The target was a DUF1476 domain-containing protein from Rhizobium.

Target sequence: MADLGDRKKAMEDQYFQDAERSIKLKSRMDRLLAQWIAGLIGRDDVAGYGAEITDARFKGGGDAGVLSKAISDLQAAGQNVSEQDVSAKMSEFLVEAAGQP

Starting antibody Fv, with heavy and light chains each numbered sequentially: VH: DVQLQESGPSLVKPSQTLSLTCSVTGDSVTSRIWSWIRKFPGNRLEYMGYVIDDGTTFYNPSLKSRISITRDTSKNQYYLDLNSVTTEDTATYYCANVDGEYWGQGTLVTVSA VL: DIVLTQSPATLSVTPGNSVSLSCRASQSVRSFFHWYQQKSHESPRLLIKAASTRASGIPSRFSGSGSGTDFTLSINSVETEDFGMYFCQQLHDFSITFGGGTKLEIK

Computed backbone of the complex, before any changes:
């Protein structure tokens, strides 16, 4: 788990010294995360949910805001998903997003 | 060689929608992240928002209820719409790529009755 | 919402002398940070990207340093064409904001 978090940070440092590539990477990660959560909470409007994830990133100070919203929404829908599970998914999606061109 | 050029009205009345066009040459409107920035009287810059390669938009929260950025890939252009303008929206408007390597010349838009 | 505070607001310098301009972020932006120059009646010009990398065509008398929250633009041996406005910008985590600017003027 710490190794996956370290890989996320290293990935950001290694790939992107310019903002364009960093923005594209995080946008892809957030989209994958929104799809996963929307499926679990039964949200049909995946694009709208994605916009809520983006809003949480702005208001909540980045990854921390996204993580907090994700946990809250999953819990409100009765999902038994820990903070550690969500954080691991975010790191997994970041790696998946970085594998795209 | 990448070039950006803003076009649109120089005068807009209060409560109307300010609409601007950025024409992109030398690159595709889908190959970079393209943005709108404005400079107020008094030399203050404000980042308004941007559109990324898949069409997703990100907006300055202070503008989020009034701003729309769209694009037309067939014309290789992207657009700014700013609704419900007031005299406080008087500024020079620039288009640029997100990393600031390429800028248009800027267009002054005055909001006045 | 990341606030960038530039100091000083105005910096007077005699050509040939060196200066440093400061920009402080309200929270860490790592190295997602740019410096721009804007002269009267011109568009902004990218000087430094990623805190320390000079943009194409920028003279070596311009240099950037810092990471996290404290950033500095240094100009060695200021030339007369260097007078104008200087803006810092952060681009961390979708958020993009500018500092309030520093005016570099002849002493």
């Amino acid at each position: 788990m710490a190794d996956l978090g370290d890989r996320k940070k290293a990935m950001e440092d290694q790939y992107f010294q310019d903002a364009e590539r960093s923005i594209k990477l995080k946008s892809r990660m957030d989209r994958l995360l929104a799809q996963w959560i929307a499926g679990l909470i039964g949200r049909d409007d995946v694009a709208g949910y994605g916009a809520e994830i983006t809003d949480a990133r702005f208001k909540g100070g980045g990854d921390a805001g996204v993580l907090s919203k994700a946990i809250s929404d999953l819990q409100a829908a009765g999902q038994n998903v820990s903070e550690q599970d969500v954080s691991a998914k975010m790191s997994e999606f970041l790696v998946e997003a970085a594998g795209q061109p | 060689d990448v070039q950006l050029q803003e076009s649109g009205p120089s005068l807009v009345k209060p409560s109307q929608t300010l609409s601007l066009t950025c024409s992109v040459t030398g690159d595709s409107v889908t190959s970079r992240i393209w943005s709108w920035i404005r400079k107020f009287p008094g030399n203050r810059l404000e980042y308004m928002g941007y559109v990324i390669d898949d069409g997703t938009t990100f907006y300055n929260p202070s503008l989020k209820s009034r701003i729309s950025i769209t694009r037309d890939t067939s014309k290789n252009q992207y657009y700014l719409d700013l609704n419900s303008v007031t005299t406080e929206d008087t500024a020079t408007y620039y288009c640029a790529n997100v990393d600031g390597e390429y800028w248009g010349q800027g267009t002054l838009v005055t909001v006045s009755a | 919402d990341i606030v960038l505070t530039q100091s000083p607001a105005t910096l007077s310098v005699t050509p040939g002398n060196s200066v440093s301009l400061s920009c402080r972020a309200s929270q860490s932006v790592r190295s997602f940070f740019h410096w721009y120059q804007q002269k009267s009646h011109e568009s902004p010009r990218l000087l430094i990207k990623a805190a320390s990398t000079r943009a194409s065509g920028i003279p070596s008398r311009f240099s950037g340093s810092g990471s996290g929250t404290d950033f500095t633009l240094s100009i060695n041996s200021v030339e007369t064409e260097d007078f104008g406005m200087y803006f810092c910008q952060q681009l961390h985590d979708f958020s993009i904001t500018f500092g309030g600017g520093t005016k570099l003027e002849i002493k």

All structures and binding effects described here were computed, not measured.

## Heavy Asp99→Gln

Heavy Asp99, in CDR-H3, sat close to the target's Asp18 and Glu20, which shared its negative charge. Changing it to Gln raised the predicted affinity. The new amide hydrogen-bonded to the backbone of target Gln17 and Ala19, probably replacing repulsion with a useful polar contact. This variant became the reference, the design to beat.

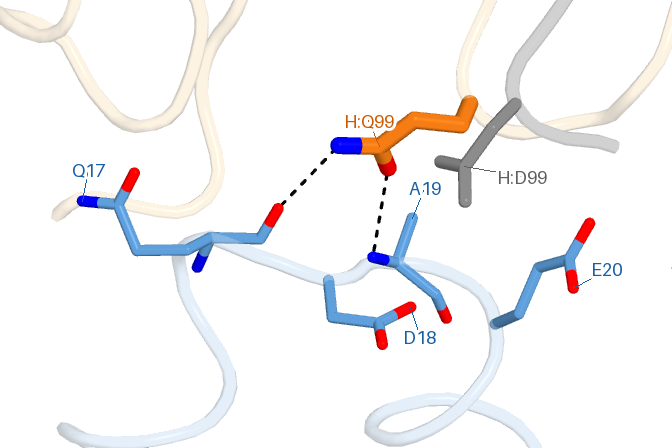
Heavy Asp99→Gln near target Gln17, Asp18, Ala19 and Glu20, with the old side chain gray, the new one orange and target residues blue. In every panel, a dashed line is a polar contact in that particular model; the text counts only contacts that most of the models share.

## Light Arg30→Tyr and Ser31→Asn

In CDR-L1, Arg30 formed salt bridges with target Glu12 and Asp13, and both it and Ser31 rested against target Phe16. The computed verdict on swapping them for Tyr and Asn was an impaired binder. Tyr30 found no lasting contact and Asn31 only grazed Phe16. Losing a positive charge beside an acidic patch was a plausible cause, though the mutations were not tested separately.

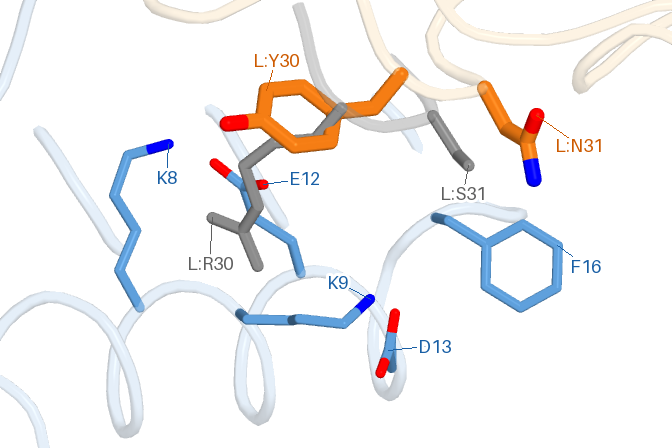
Light Arg30→Tyr and Ser31→Asn near target Lys9, Glu12, Asp13 and Phe16.

## Heavy Tyr50→Leu and light Phe94→Tyr

Heavy Tyr50, in CDR-H2, touched target Ile23. Light Phe94, in CDR-L3, lay against target Ile23, Lys26, Ser27, Thr54, Arg57 and Phe58. Following both mutations, the antibody was predicted to bind about as strongly as before. Both positions let go of Ile23, while Tyr94 gained a hydrogen bond to target Asp30. Gains and losses may have cancelled, and the reference stayed.

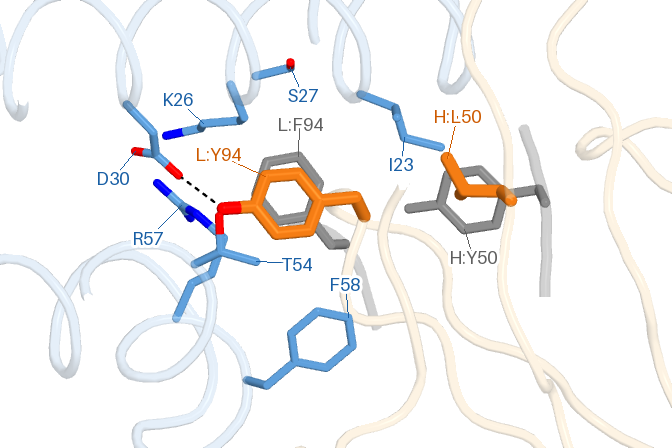
Heavy Tyr50→Leu and light Phe94→Tyr, with target Ile23, Ser27, Asp30, Arg57 and Phe58.

## Heavy Asp53→Gln

Heavy Asp53, in CDR-H2, lay against target Lys24 and formed a salt bridge with it. The change to Gln undermined the modelled interaction. Gln53 lost Lys24 and merely brushed target Glu20, suggesting that a neutral amide could not stand in for the charge pair.

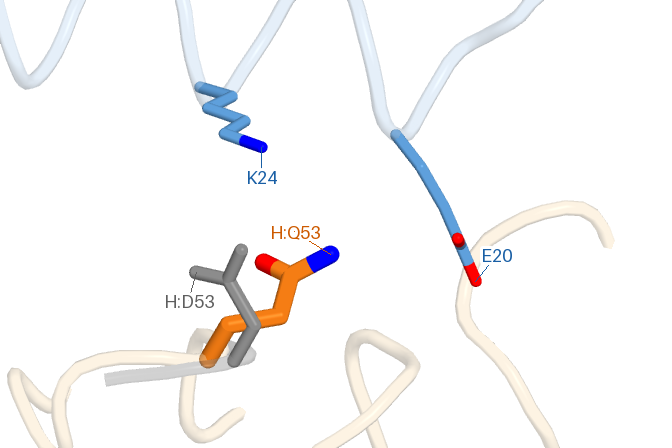
Heavy Asp53→Gln beside target Glu20 and Lys24.

## Light Phe94→Asn

This mutation traded the ring lying between target Ile23 and Phe58 for a small amide. The Asn variant was expected to bind about as strongly as the reference, which was retained. Asn94 touched only target Ile23 and Lys26, but a hydrogen bond to the Ile23 backbone may have offset the lost packing.

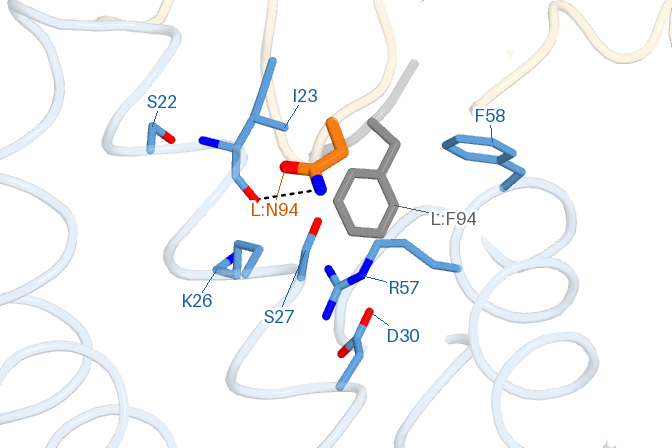
Light Phe94→Asn, with target Ile23, Lys26, Arg57 and Phe58.

## Light Phe32→Met and Asp93→His

Phe32, in CDR-L1, touched target Phe16, while Asp93, in CDR-L3, made salt bridges with target Lys26 and Arg57. With Met and His in their places, predicted affinity fell. Met32 kept Phe16 and added target Ala19, whereas His93 contacted only the target's Gly61–Gly62 loop. The lost salt bridges were the likelier cause, though Met32 could have contributed.

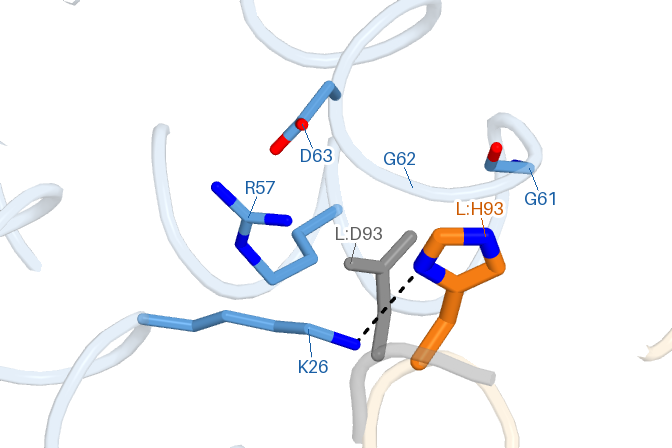
Light Asp93→His, with target Lys26, Arg57, Gly61 and Gly62.

## Light Phe94→Leu

Here the ring that spanned target Ile23 to Phe58 gave way to a smaller hydrophobic side chain. The computed verdict was an improved binder. Leu94 kept the old contacts except target Thr54, and heavy Phe58 now reached target Ser27. Leucine may have fitted more comfortably than a ring while preserving packing that Asn gave up. This became the reference.

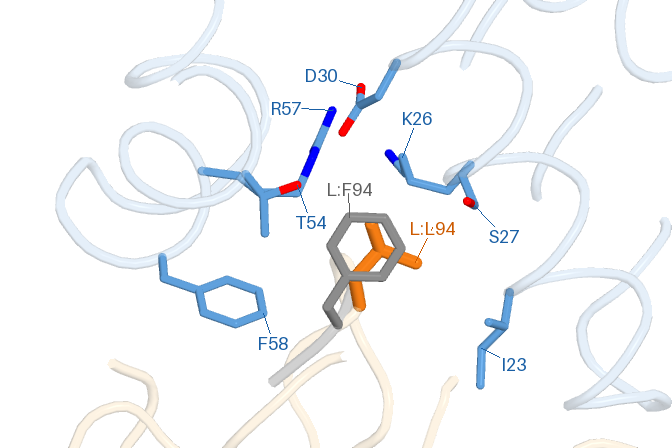
Light Phe94→Leu among target Ile23, Lys26, Ser27, Arg57 and Phe58.

## Heavy Phe58→Tyr and light Ser95→Arg

Heavy Phe58, in CDR-H2, rested on target Ser27 and Thr54, while light Ser95, in CDR-L3, scarcely reached the target's own Phe58. After both mutations, the antibody was predicted to bind more strongly. Tyr58 added a hydrogen bond to Ser27, and both new side chains packed against target Phe58. Either could have supplied the gain, and both went into the new reference.

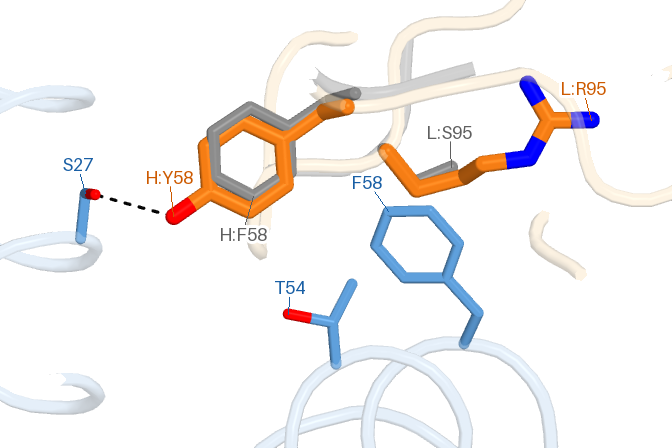
Heavy Phe58→Tyr and light Ser95→Arg, with target Ser27, Thr54 and Phe58.

## Heavy Tyr50→Ile

Heavy Tyr50 still leaned on target Ile23. Replacing it with Ile weakened the modelled interaction. Ile50 kept that contact, while Leu had lost it in a paired variant with no net cost, so the contacts did not explain the drop.

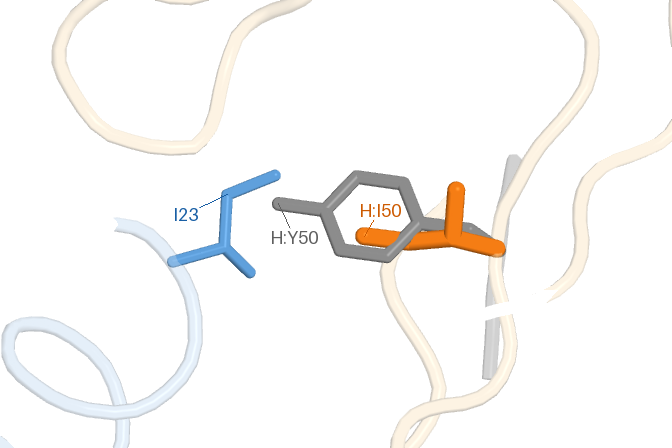
Heavy Tyr50→Ile beside target Ile23.

## Heavy Ile52→Val and Tyr58→Asp

In CDR-H2, Ile52 only skimmed target Ile23 and Ser27, whereas Tyr58 hydrogen-bonded to Ser27 and packed against target Thr54 and Phe58. The Val and Asp variant was expected to bind far less strongly. It could not be placed reliably on the target, so its contacts were unknown. A short, charged Asp plausibly suited the ring's site poorly, but Val52 could not be cleared.

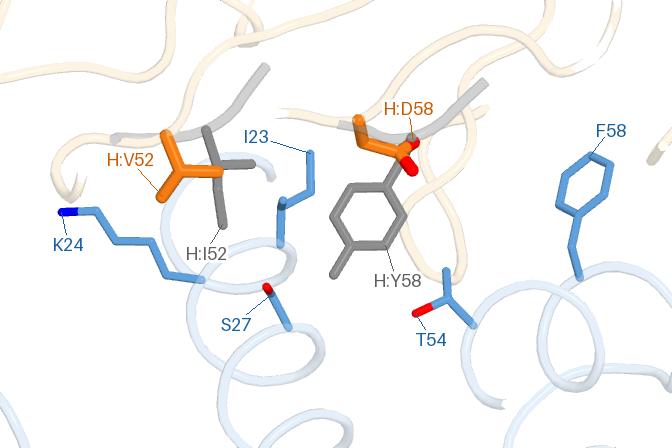
Heavy Ile52→Val and Tyr58→Asp, with target Ile23, Ser27, Thr54 and Phe58.

## Heavy Tyr58→Met and light Ala50→Ser

Heavy Tyr58 covered target Ser27, Thr54 and Phe58, and light Ala50, in CDR-L2, sat against target Phe16 and Gln17. Introducing Met and Ser lowered the predicted affinity. Met58 held only target Phe58, and Ser50 made just a glancing contact with Gln17. Thinner packing at either site could have been responsible.

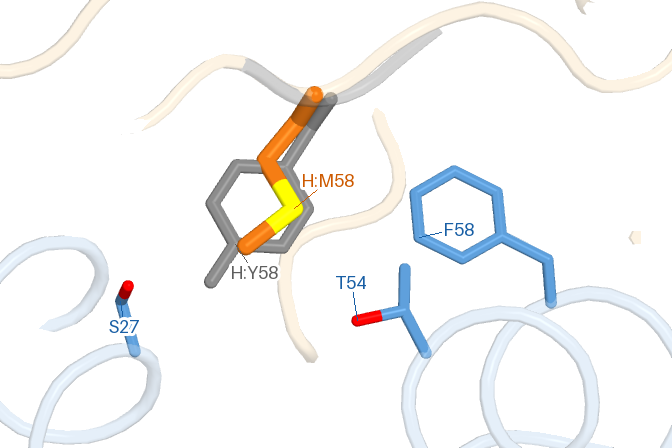
Heavy Tyr58→Met, with target Ser27, Thr54 and Phe58.

## Light Lys49→Arg

Light Lys49, a framework residue, hardly reached target Gln17. With Arg there, the computed verdict was an equivalent binder. Arg49 hydrogen-bonded to Gln17, including its backbone, but such bonds may have offered little advantage over bonds to water. The reference was unchanged.

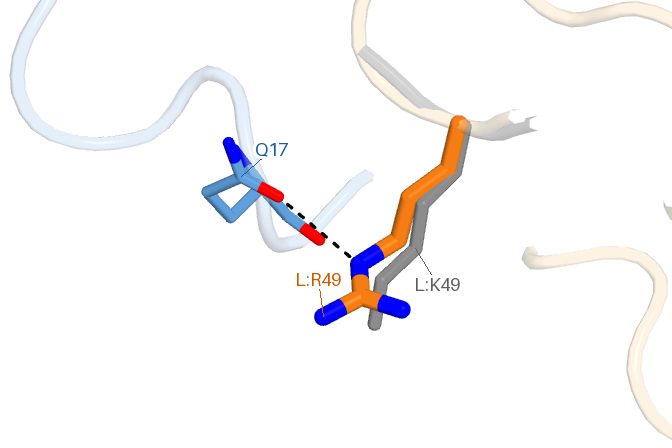
Light Lys49→Arg beside target Gln17.

## Light Gln27→Thr

Light Gln27, in CDR-L1, just grazed target Gly61. Following the change to Thr, predicted binding was about as strong as before. Thr27 made no consistent contact, suggesting that this position contributed little. Gln27 was kept.

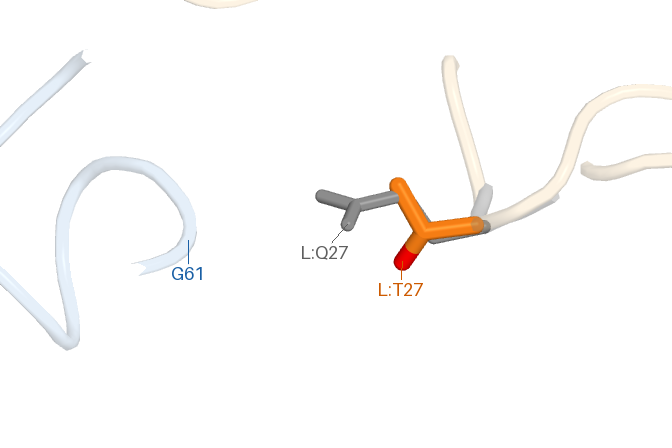
Light Gln27→Thr near target Gly61.

## Light Arg30→Lys

Light Arg30 paired with target Glu12 and Asp13 and hydrogen-bonded to the backbone of target Lys9. Switching to Lys left the modelled interaction essentially undisturbed. Lys30 kept the Glu12 salt bridge and packed against target Phe16. Given the earlier Tyr-containing variant, positive charge seemed to matter more than which residue supplied it. Arg30 stayed.

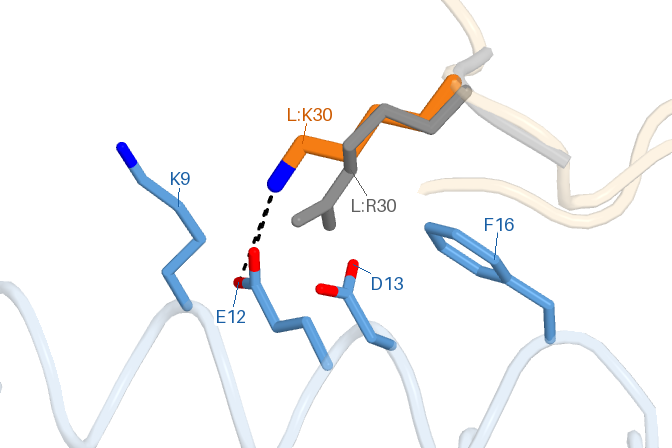
Light Arg30→Lys, with target Lys9, Glu12, Asp13 and Phe16.

## Heavy Tyr58→Gln

This time heavy Tyr58, with its hold on target Ser27, Thr54 and Phe58, was changed alone. The Gln variant was predicted to bind far less strongly. Gln58 retained only a faint contact with Thr54. Consistent with the Asp and Met variants, this pointed to a need for a broad aromatic side chain.

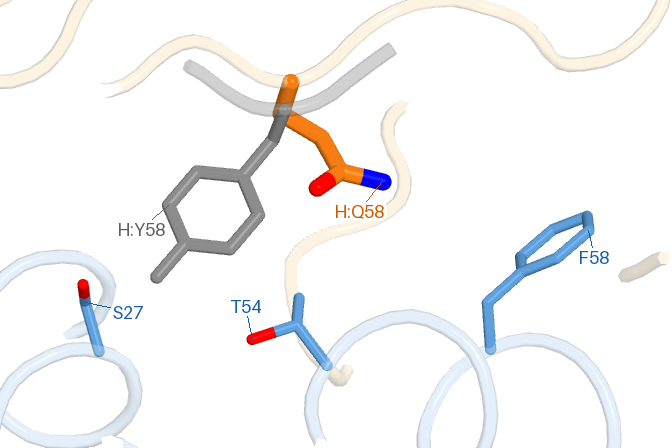
Heavy Tyr58→Gln, with target Ser27, Thr54 and Phe58.

## Light Ala50→Val and Asp93→Ser

Light Ala50 touched target Phe16 and Gln17, and light Asp93 paired with target Lys26 and Arg57. With Val and Ser installed, predicted affinity fell sharply. Val50 preserved alanine's contacts, but Ser93 touched only target Gly61. As with His93, the missing salt bridges were the natural suspect, although neither mutation was tested alone.

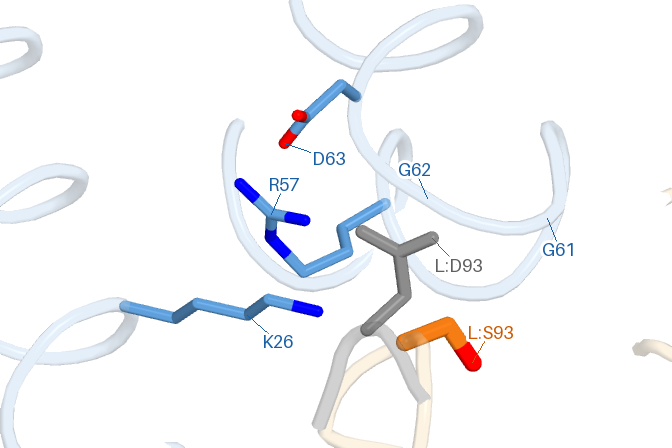
Light Asp93→Ser, with target Lys26, Arg57 and Gly61.

## Light Phe32→Tyr

Light Phe32 rested against target Phe16 and Ser22. The computed verdict on Tyr was a comparable binder. Tyr32 kept those contacts and added target Tyr15, but its hydroxyl found no hydrogen-bonding partner on the target, perhaps explaining the lack of gain. The reference stood.

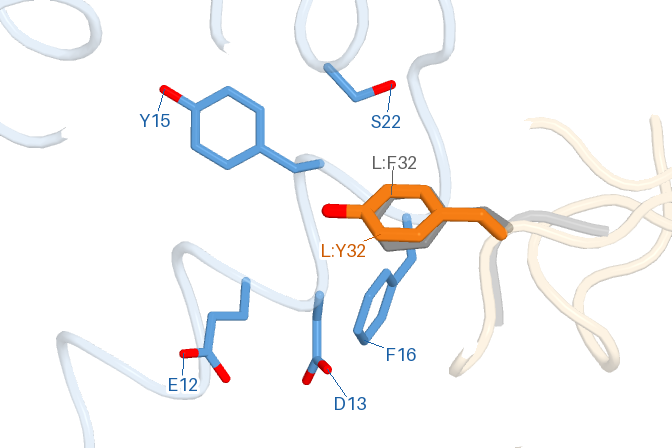
Light Phe32→Tyr, with target Tyr15, Phe16 and Ser22.

## What this target wants from a binder

The best design carried heavy Phe58→Tyr and Asp99→Gln with light Phe94→Leu and Ser95→Arg. It was predicted to bind far better than the starting antibody, with a confidently modelled interface.

Final sequence: VH: DVQLQESGPSLVKPSQTLSLTCSVTGDSVTSRIWSWIRKFPGNRLEYMGYVIDDGTTYYNPSLKSRISITRDTSKNQYYLDLNSVTTEDTATYYCANVQGEYWGQGTLVTVSA VL: DIVLTQSPATLSVTPGNSVSLSCRASQSVRSFFHWYQQKSHESPRLLIKAASTRASGIPSRFSGSGSGTDFTLSINSVETEDFGMYFCQQLHDLRITFGGGTKLEIK

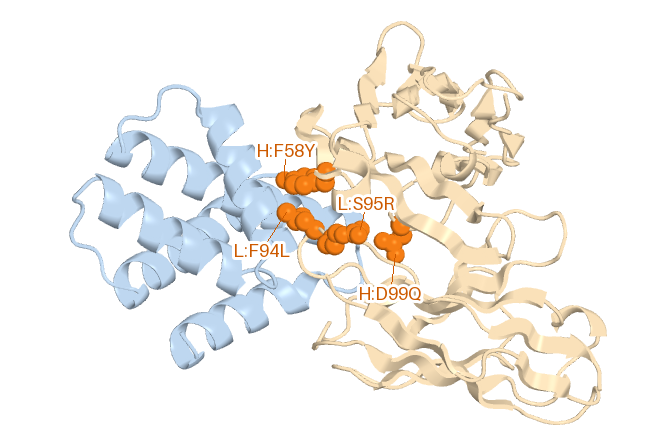
The final complex, with the target pale blue, the binder pale orange and side chains that differ from the start as orange spheres.

The predictions favored an aromatic residue at heavy 58, where Tyr covered target Ser27, Thr54 and Phe58, and a medium-sized hydrophobe, Leu, at light 94 between target Ile23 and Phe58. Light Arg95 added packing on target Phe58, though its own contribution was never isolated.

Around this core, they favored matched charges: Asp at heavy 53 for target Lys24, Asp at light 93 for target Lys26 and Arg57, and Arg or Lys at light 30 for the acidic patch around target Glu12. The case for light 93 rested on paired mutations. At heavy 99, neutral Gln was preferred, bonding to the target backbone at Ala19.

The changes to avoid, by these predictions, were an acid facing target Asp18 and Glu20, removal of those matched charges, loss of the heavy 58 ring, and Ile in place of heavy Tyr50. Extra contacts from light 32 and 49 brought no computed gain.